# Minibinder design review: a DUF2147 domain-containing protein from Sphingomonadaceae

Target sequence: MNRKLLTKTMAVMLAALALSPAASQAQSVNTDGDHNAGQVMGTWINPRGTVKVQTGDCGTNLCGRVVWAAPAAEADARGSGVGQLIGTELLRDYRAAGTGHYQGTVYVPDMGRTFYSTIDQRDPNDIRISGCILGGLLCKSQDWHRV

Starting binder: SDELIQLIYEILIEIFELSKEKFGNIKLAEDVEGVIKDFVEFVEHNKPNDNEFVVKDFDSENEMIEFIIEVLKEKFKDKGYSDTLDLVADELVN

Computed backbone of the complex, before any changes:
Amino acid sequence: MNRKLLTKTMAVMLAALALSPAASQAQSVNTDGDHNAGQVMGTWINPRGTVKVQTGDCGTNLCGRVVWAAPAAEADARGSGVGQLIGTELLRDYRAAGTGHYQGTVYVPDMGRTFYSTIDQRDPNDIRISGCILGGLLCKSQDWHRV
Amino acid sequence: SDELIQLIYEILIEIFELSKEKFGNIKLAEDVEGVIKDFVEFVEHNKPNDNEFVVKDFDSENEMIEFIIEVLKEKFKDKGYSDTLDLVADELVN
Repeated sequence: MNRKLLTKTMAVMLAALALSPAASQAQSVNTDGDHNAGQVMGTWINPRGTVKVQTGDCGTNLCGRVVWAAPAAEADARGSGVGQLIGTELLRDYRAAGTGHYQGTVYVPDMGRTFYSTIDQRDPNDIRISGCILGGLLCKSQDWHRV
Repeated sequence: SDELIQLIYEILIEIFELSKEKFGNIKLAEDVEGVIKDFVEFVEHNKPNDNEFVVKDFDSENEMIEFIIEVLKEKFKDKGYSDTLDLVADELVN
């Protein structure tokens, strides 16, 4: 069976509500455990320079919370139904899946949804965070830098 | 690439249409329509950002179709769609 490629453009309306507490918090991280987990721990800034996430150890898994956001990024999050961007847990329940590889979920505030996600440590100061749909069939990646 | 993203969209549309029009499973068709909506939202939301799309590698279009069918089977495993999804897969790969 052969398929023809068709070009279709669809305008999509998003309607999602998410409320977050006002508090900004950094979680304590025990760095004595896994050497590889120690390299992924830190504070990371997104490619646009508008959000900083601090990664930490949340029980048995890796997590990450927003510790800083530019005013425009906070305004965009509120326009998407997020109450407070700072303090929001963006990176959730990641487990190690090989050296420098992690699998978990990412919360995307302006979509109001979570996605399957990977973190790939590219070097000590750069990680690639990907969000995926359809069981990993299609992913979108961002390169975050240590600050 | 854009071509692979378009191919995924076309496969999802054909799954929707076969479910509804050939096999008469309206509940599956509605659930697949929701999947299509989520796919379009993901693509449209991420296109204006300085991000990179990555599509899983397959040796053939048939392998991509089979992967999508298995994703749908797992996503809707408690809804009893497996038999219809098998018939849809047979139409698409044969």

All structures and binding effects here were computational predictions, with no experimental measurements.

## 1. Leu12 and Phe67

Versus the starting design, the variant changing binder leucine 12 to tyrosine and phenylalanine 67 to tyrosine was predicted to bind about equally well. Tyr12 reached target Leu134, which leucine had only grazed. Tyr67 stayed against target Leu137 and hydrogen-bonded to the target's Gly135 backbone. Binder Asn46 lost a backbone hydrogen bond to target Lys140, possibly offsetting these gains. The start remained the working design.

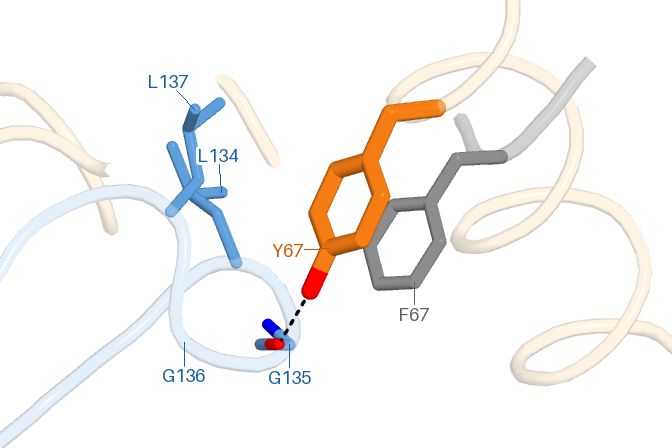
Phenylalanine 67 to tyrosine near target Leu134, Gly135 and Leu137, with the old side chain gray, the new one orange and target residues blue. These views use one predicted model apiece and draw its polar contacts as dashes; the discussion ignores those that don't recur across predictions.

## 2. Leu7 and Leu92

The short version for leucine 7 to phenylalanine with leucine 92 to glycine: likely no change in predicted binding. Neither helical position held a lasting target contact, before or after. Both edits were left behind.

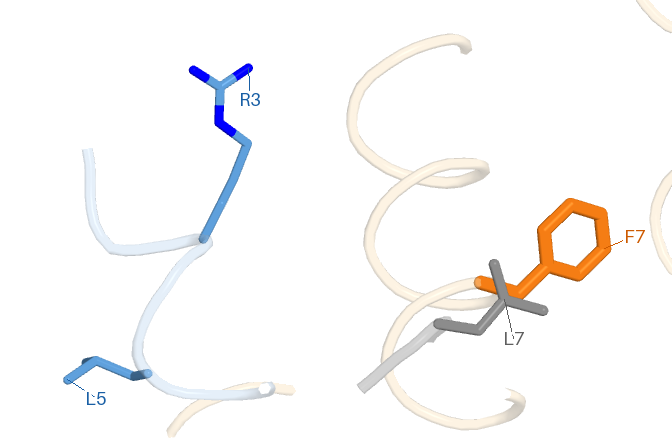
Leucine 7 to phenylalanine, with target Arg3 and Leu5.

## 3. Asn51

Asparagine 51 to aspartate, against the working design: predicted advantage to the variant. This loop residue stayed against target Lys140 and Gln142, trading a backbone hydrogen bond with the former for a hydrogen bond with the latter. Binder Phe42 also replaced Asn46 in bonding to Lys140. A carboxylate accepts hydrogen bonds well and may have suited this polar patch, though the shifted pose could also have contributed. Asp51 entered the working design.

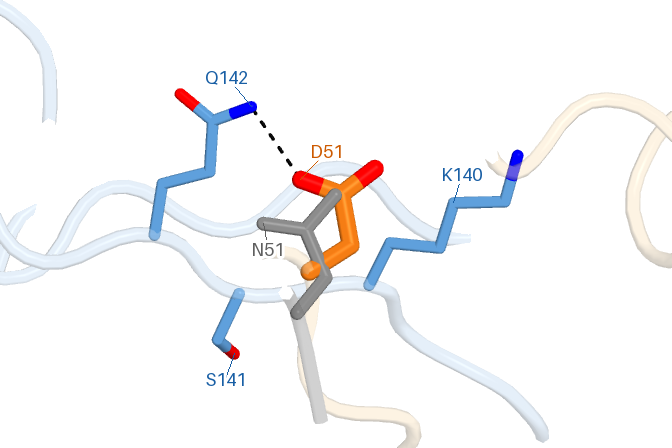
Asparagine 51 to aspartate, with target Lys140, Ser141 and Gln142.

## 4. Pro48 and Asn49

The variant changing proline 48 to aspartate and asparagine 49 to glycine was expected to bind about as well as the working design. Asp48 preserved proline's contact with target Arg48 and added a salt bridge, while position 49 still had no regular partner. Extra loop flexibility may have cancelled the benefit of pairing charges. Neither edit was kept.

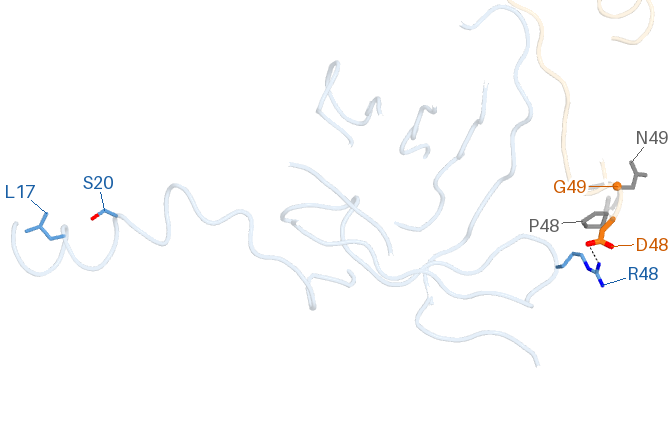
Proline 48 to aspartate and asparagine 49 to glycine, with target Leu17, Ser20 and Arg48.

## 5. Phe42 and Asn49

For phenylalanine 42 to glycine with asparagine 49 to glutamate, the prediction was much worse binding. The variant could not be placed reliably on the target. In the working design, Phe42 projected from helix 2 onto target Phe115, Gly131, Ile133, Leu138, Cys139 and Lys140, whereas Asn49 had no consistent contact. Removing the ring from that largely hydrophobic patch was the likelier cause, although the edits were not separated. Both were dropped.

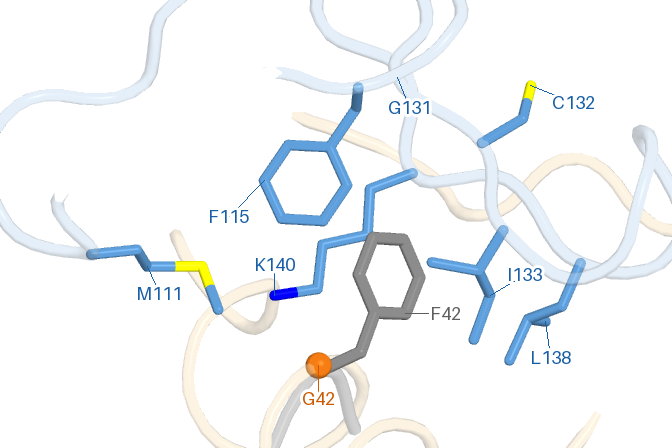
Phenylalanine 42 to glycine, with the variant laid onto the earlier design's pose near target Phe115, Ile133 and Leu138.

## 6. Asn49 and Glu52

Asparagine 49 to serine with glutamate 52 to glutamine, against the working design: a predicted tie. Position 49 remained uninvolved. In the binder's strand, neutral Gln52 lost the salt bridge to target Arg128 but kept its backbone pairing with target Ser141, suggesting that the charge was dispensable. The working design stood.

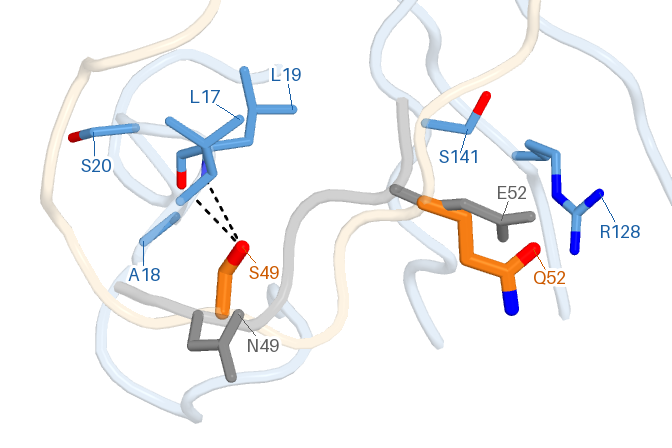
Glutamate 52 to glutamine and asparagine 49 to serine, with target Ser20, Arg128 and Ser141.

## 7. Pro48

Compared with the working design, the proline 48 to glycine variant was predicted to be the weaker binder. Contact with target Arg48 disappeared, as did binder Phe42's backbone hydrogen bond to target Lys140. Since aspartate had been tolerated here in variant 4, the loop may have needed a side chain to reach Arg48 or limit its flexibility. Pro48 stayed.

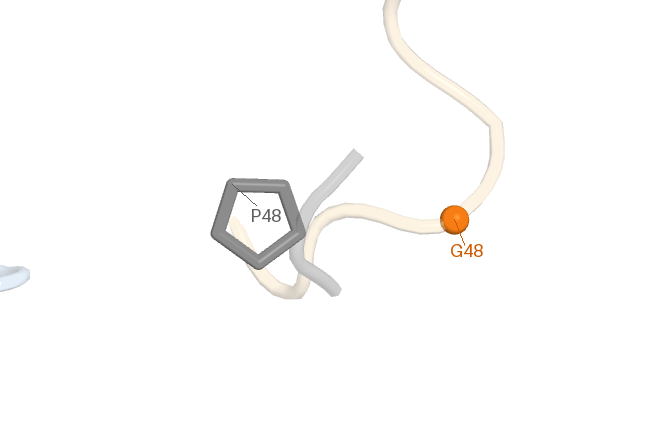
Proline 48 to glycine, with the old binder laid onto the new pose and no target residue close enough to draw.

## 8. Ile13

In brief, isoleucine 13 to glutamine left predicted binding about the same. Neither side chain at this helix 1 position engaged the target consistently, and binder Phe67 slipped off target Gly135 without evident cost. The edit was not adopted.

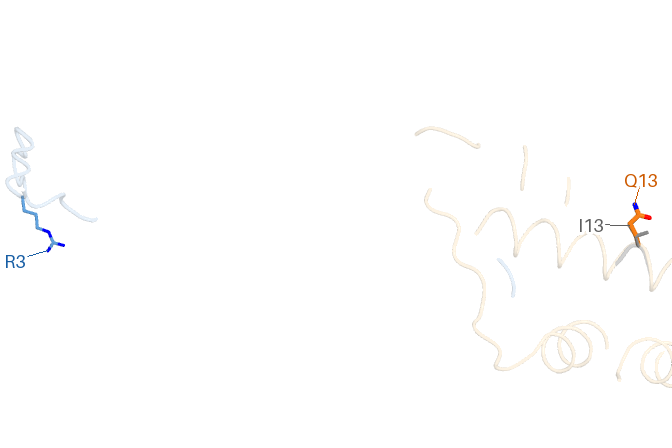
Isoleucine 13 to glutamine, with target Arg3.

## 9. Lys27 and Asp51

Lysine 27 to glutamate with aspartate 51 to glutamate drew level with the working design in predicted binding. Position 27 in helix 2 had no stable partner with either charge. Glu51 retained aspartate's contacts with target Lys140 and Gln142, and its longer side chain also reached target Val12, hydrogen-bonding to the backbone. The extra reach brought no apparent gain, and neither edit was retained.

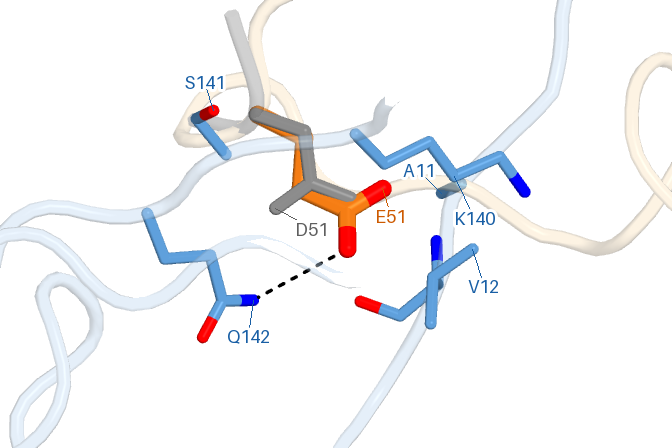
Aspartate 51 to glutamate, with target Val12, Lys140 and Gln142.

## 10. Lys47

The lysine 47 to glutamate variant was expected to match the working design. At the end of helix 2, lysine had made no lasting contact, whereas glutamate formed a salt bridge with target Arg48. As in variant 4, pairing with this arginine added little, perhaps because water competes for exposed charges. Lys47 stayed.

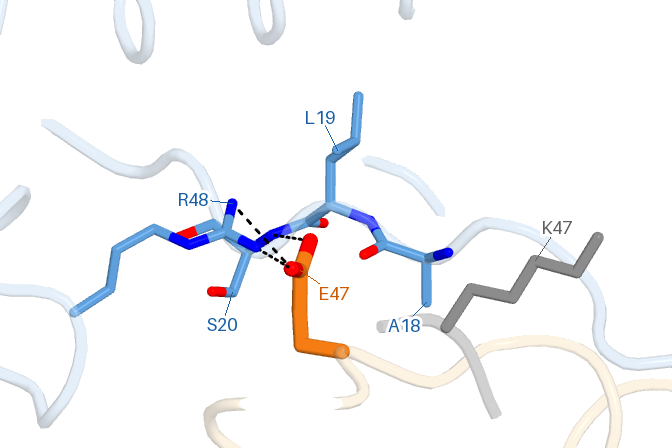
Lysine 47 to glutamate, with target Leu19, Ser20 and Arg48.

## 11. Met64

The prediction for methionine 64 to leucine: likely no change in binding. Leu64 in helix 3 rested against target Leu137, which methionine had only brushed, while binder Phe67 lost contact with target Gly135. Binder Ile8, Phe58, Phe67 and Ile68 already surrounded Leu137, so another hydrophobic neighbor may have been redundant. The edit was set aside.

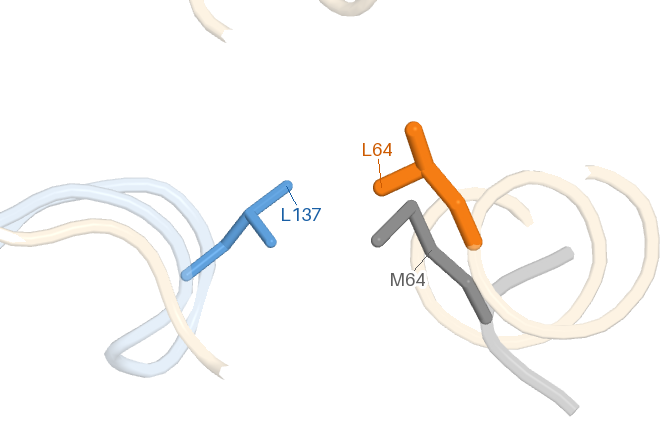
Methionine 64 to leucine, with target Leu137.

## 12. Phe42

Phenylalanine 42 to valine, against the working design: a large predicted advantage to the working design. Valine still touched target Phe115 and Ile133 but no longer reached Gly131, Leu138, Cys139 or Lys140. Binder Phe39 also lost target Ile133. This single edit supported the reading of variant 5: the patch appeared to need a broad side chain, and hydrophobicity alone was insufficient. Phe42 was retained.

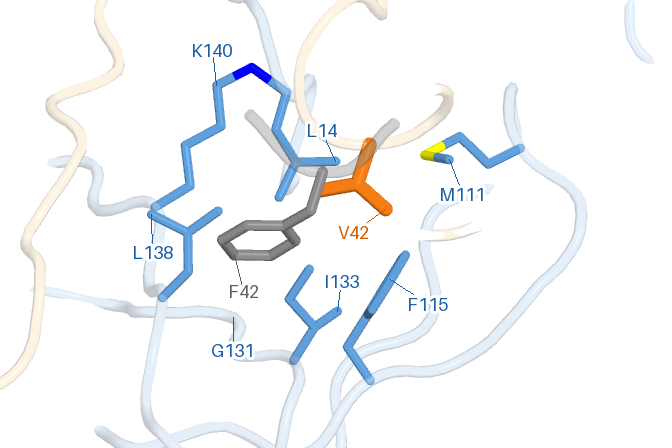
Phenylalanine 42 to valine, with target Phe115, Gly131, Ile133 and Leu138.

## 13. Glu52 and Phe67

The variant changing glutamate 52 to aspartate and phenylalanine 67 to leucine was predicted to bind more weakly than the working design. Asp52 kept its backbone pairing but lost target Arg128, and Leu67 kept target Leu137 but lost Gly135. Similar losses had been tolerated in variants 6 and 8, so wider disruption may have mattered more: binder Phe58 left target Leu137, and binder Asp51 lost its hydrogen bond to target Gln142. Neither edit could be blamed alone, and both were discarded.

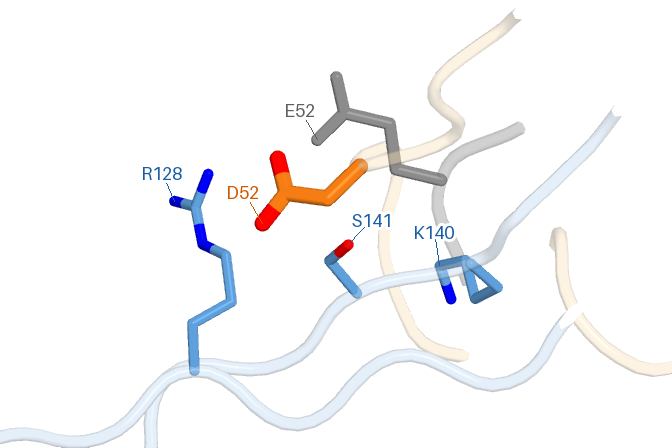
Glutamate 52 to aspartate, with target Arg128, Lys140 and Ser141.

## 14. Val35 and Val54

The short version for valine 35 to glutamate with valine 54 to leucine: worse predicted binding. Position 35 in helix 2 still only skimmed target Leu134, and strand residue 54 still paired with target Cys139 through its backbone. Binder Phe42 lost its backbone hydrogen bond to target Lys140, but the edited residues' own contacts did not explain the decline. Both valines stayed.

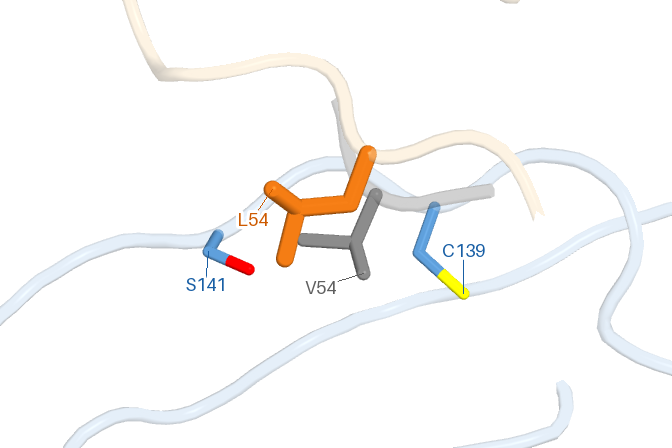
Valine 54 to leucine, with target Cys139 and Ser141.

## 15. Ile13 and Phe39

Isoleucine 13 to valine with phenylalanine 39 to isoleucine: predicted advantage to the working design. Position 13 again had no regular partner. In helix 2, Ile39 held target Ile133 and Leu134 but lost Leu138. Because position 13 had tolerated glutamine, thinner hydrophobic coverage at 39 seemed the likelier cause, though it was not tested alone. Neither edit was carried forward.

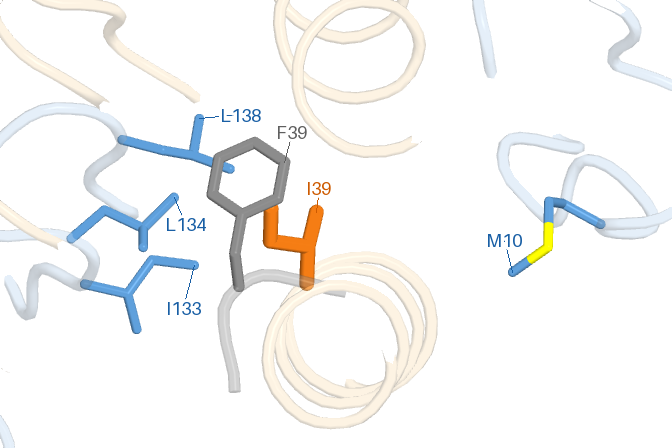
Phenylalanine 39 to isoleucine, with target Ile133, Leu134 and Leu138.

## 16. His45 and Asp51

Versus the working design, the variant changing histidine 45 to tyrosine and aspartate 51 to glycine was predicted to be the stronger binder. In helix 2, Tyr45 preserved histidine's hydrogen bond to target Asp110 and contact with Met111, and its larger ring reached target Val108.

Gly51 gave up aspartate's hydrogen bond to target Gln142, but binder Asp50 made a backbone hydrogen bond there instead. Backbone bonding to target Lys140 moved from binder positions 42 and 45 to Asn46 and Asn49. Broader ring packing, a loop freed to resettle, or both could have explained the gain. The two edits entered the working design.

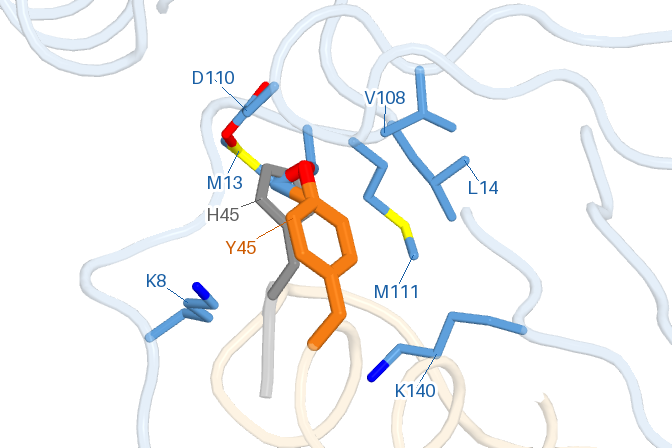
Histidine 45 to tyrosine, with target Val108, Asp110, Met111 and Lys140.

## The final design and what the target favored

Variant 16 was the best overall, with a confidently modelled interface and far better predicted binding than the start. It differed from the start only at Tyr45 and Gly51.

Final binder: SDELIQLIYEILIEIFELSKEKFGNIKLAEDVEGVIKDFVEFVEYNKPNDGEFVVKDFDSENEMIEFIIEVLKEKFKDKGYSDTLDLVADELVN

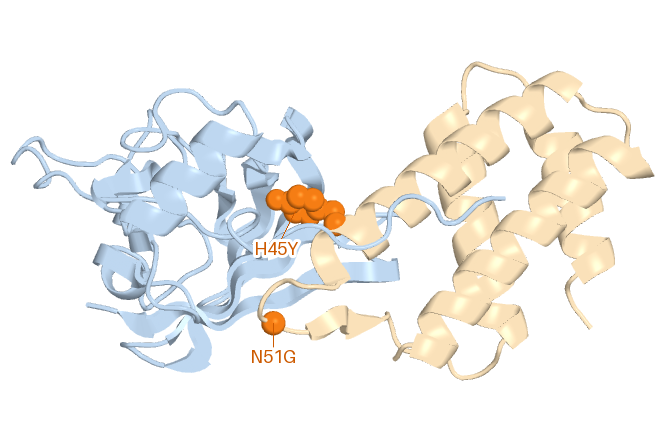
The final complex, with the target pale blue, the binder pale orange and side chains differing from the start as orange spheres.

The predictions favored a large aromatic side chain at binder position 42, covering target Phe115, Ile133 and Leu138, with Phe39 probably supporting it. Hydrophobic binder residues 5, 8, 58, 67, 68 and 71 enclosed target Leu134, Leu137 and Leu138. Binder residues 52, 54 and 56 paired backbone to backbone with target Ser141, Cys139 and Leu137, while acidic Asp38 and Glu41 met target Arg113.

Tyrosine at binder position 45, offering both a ring and a hydrogen-bond donor, was favored together with glycine at 51. With His45, an acidic residue at 51 was preferred to asparagine. Extra salt bridges to target Arg48 brought no predicted gain. The predictions argued most strongly against shrinking binder Phe42, plainly against glycine at 48, and more tentatively against replacing the rings at 39 and 67 with smaller aliphatic side chains.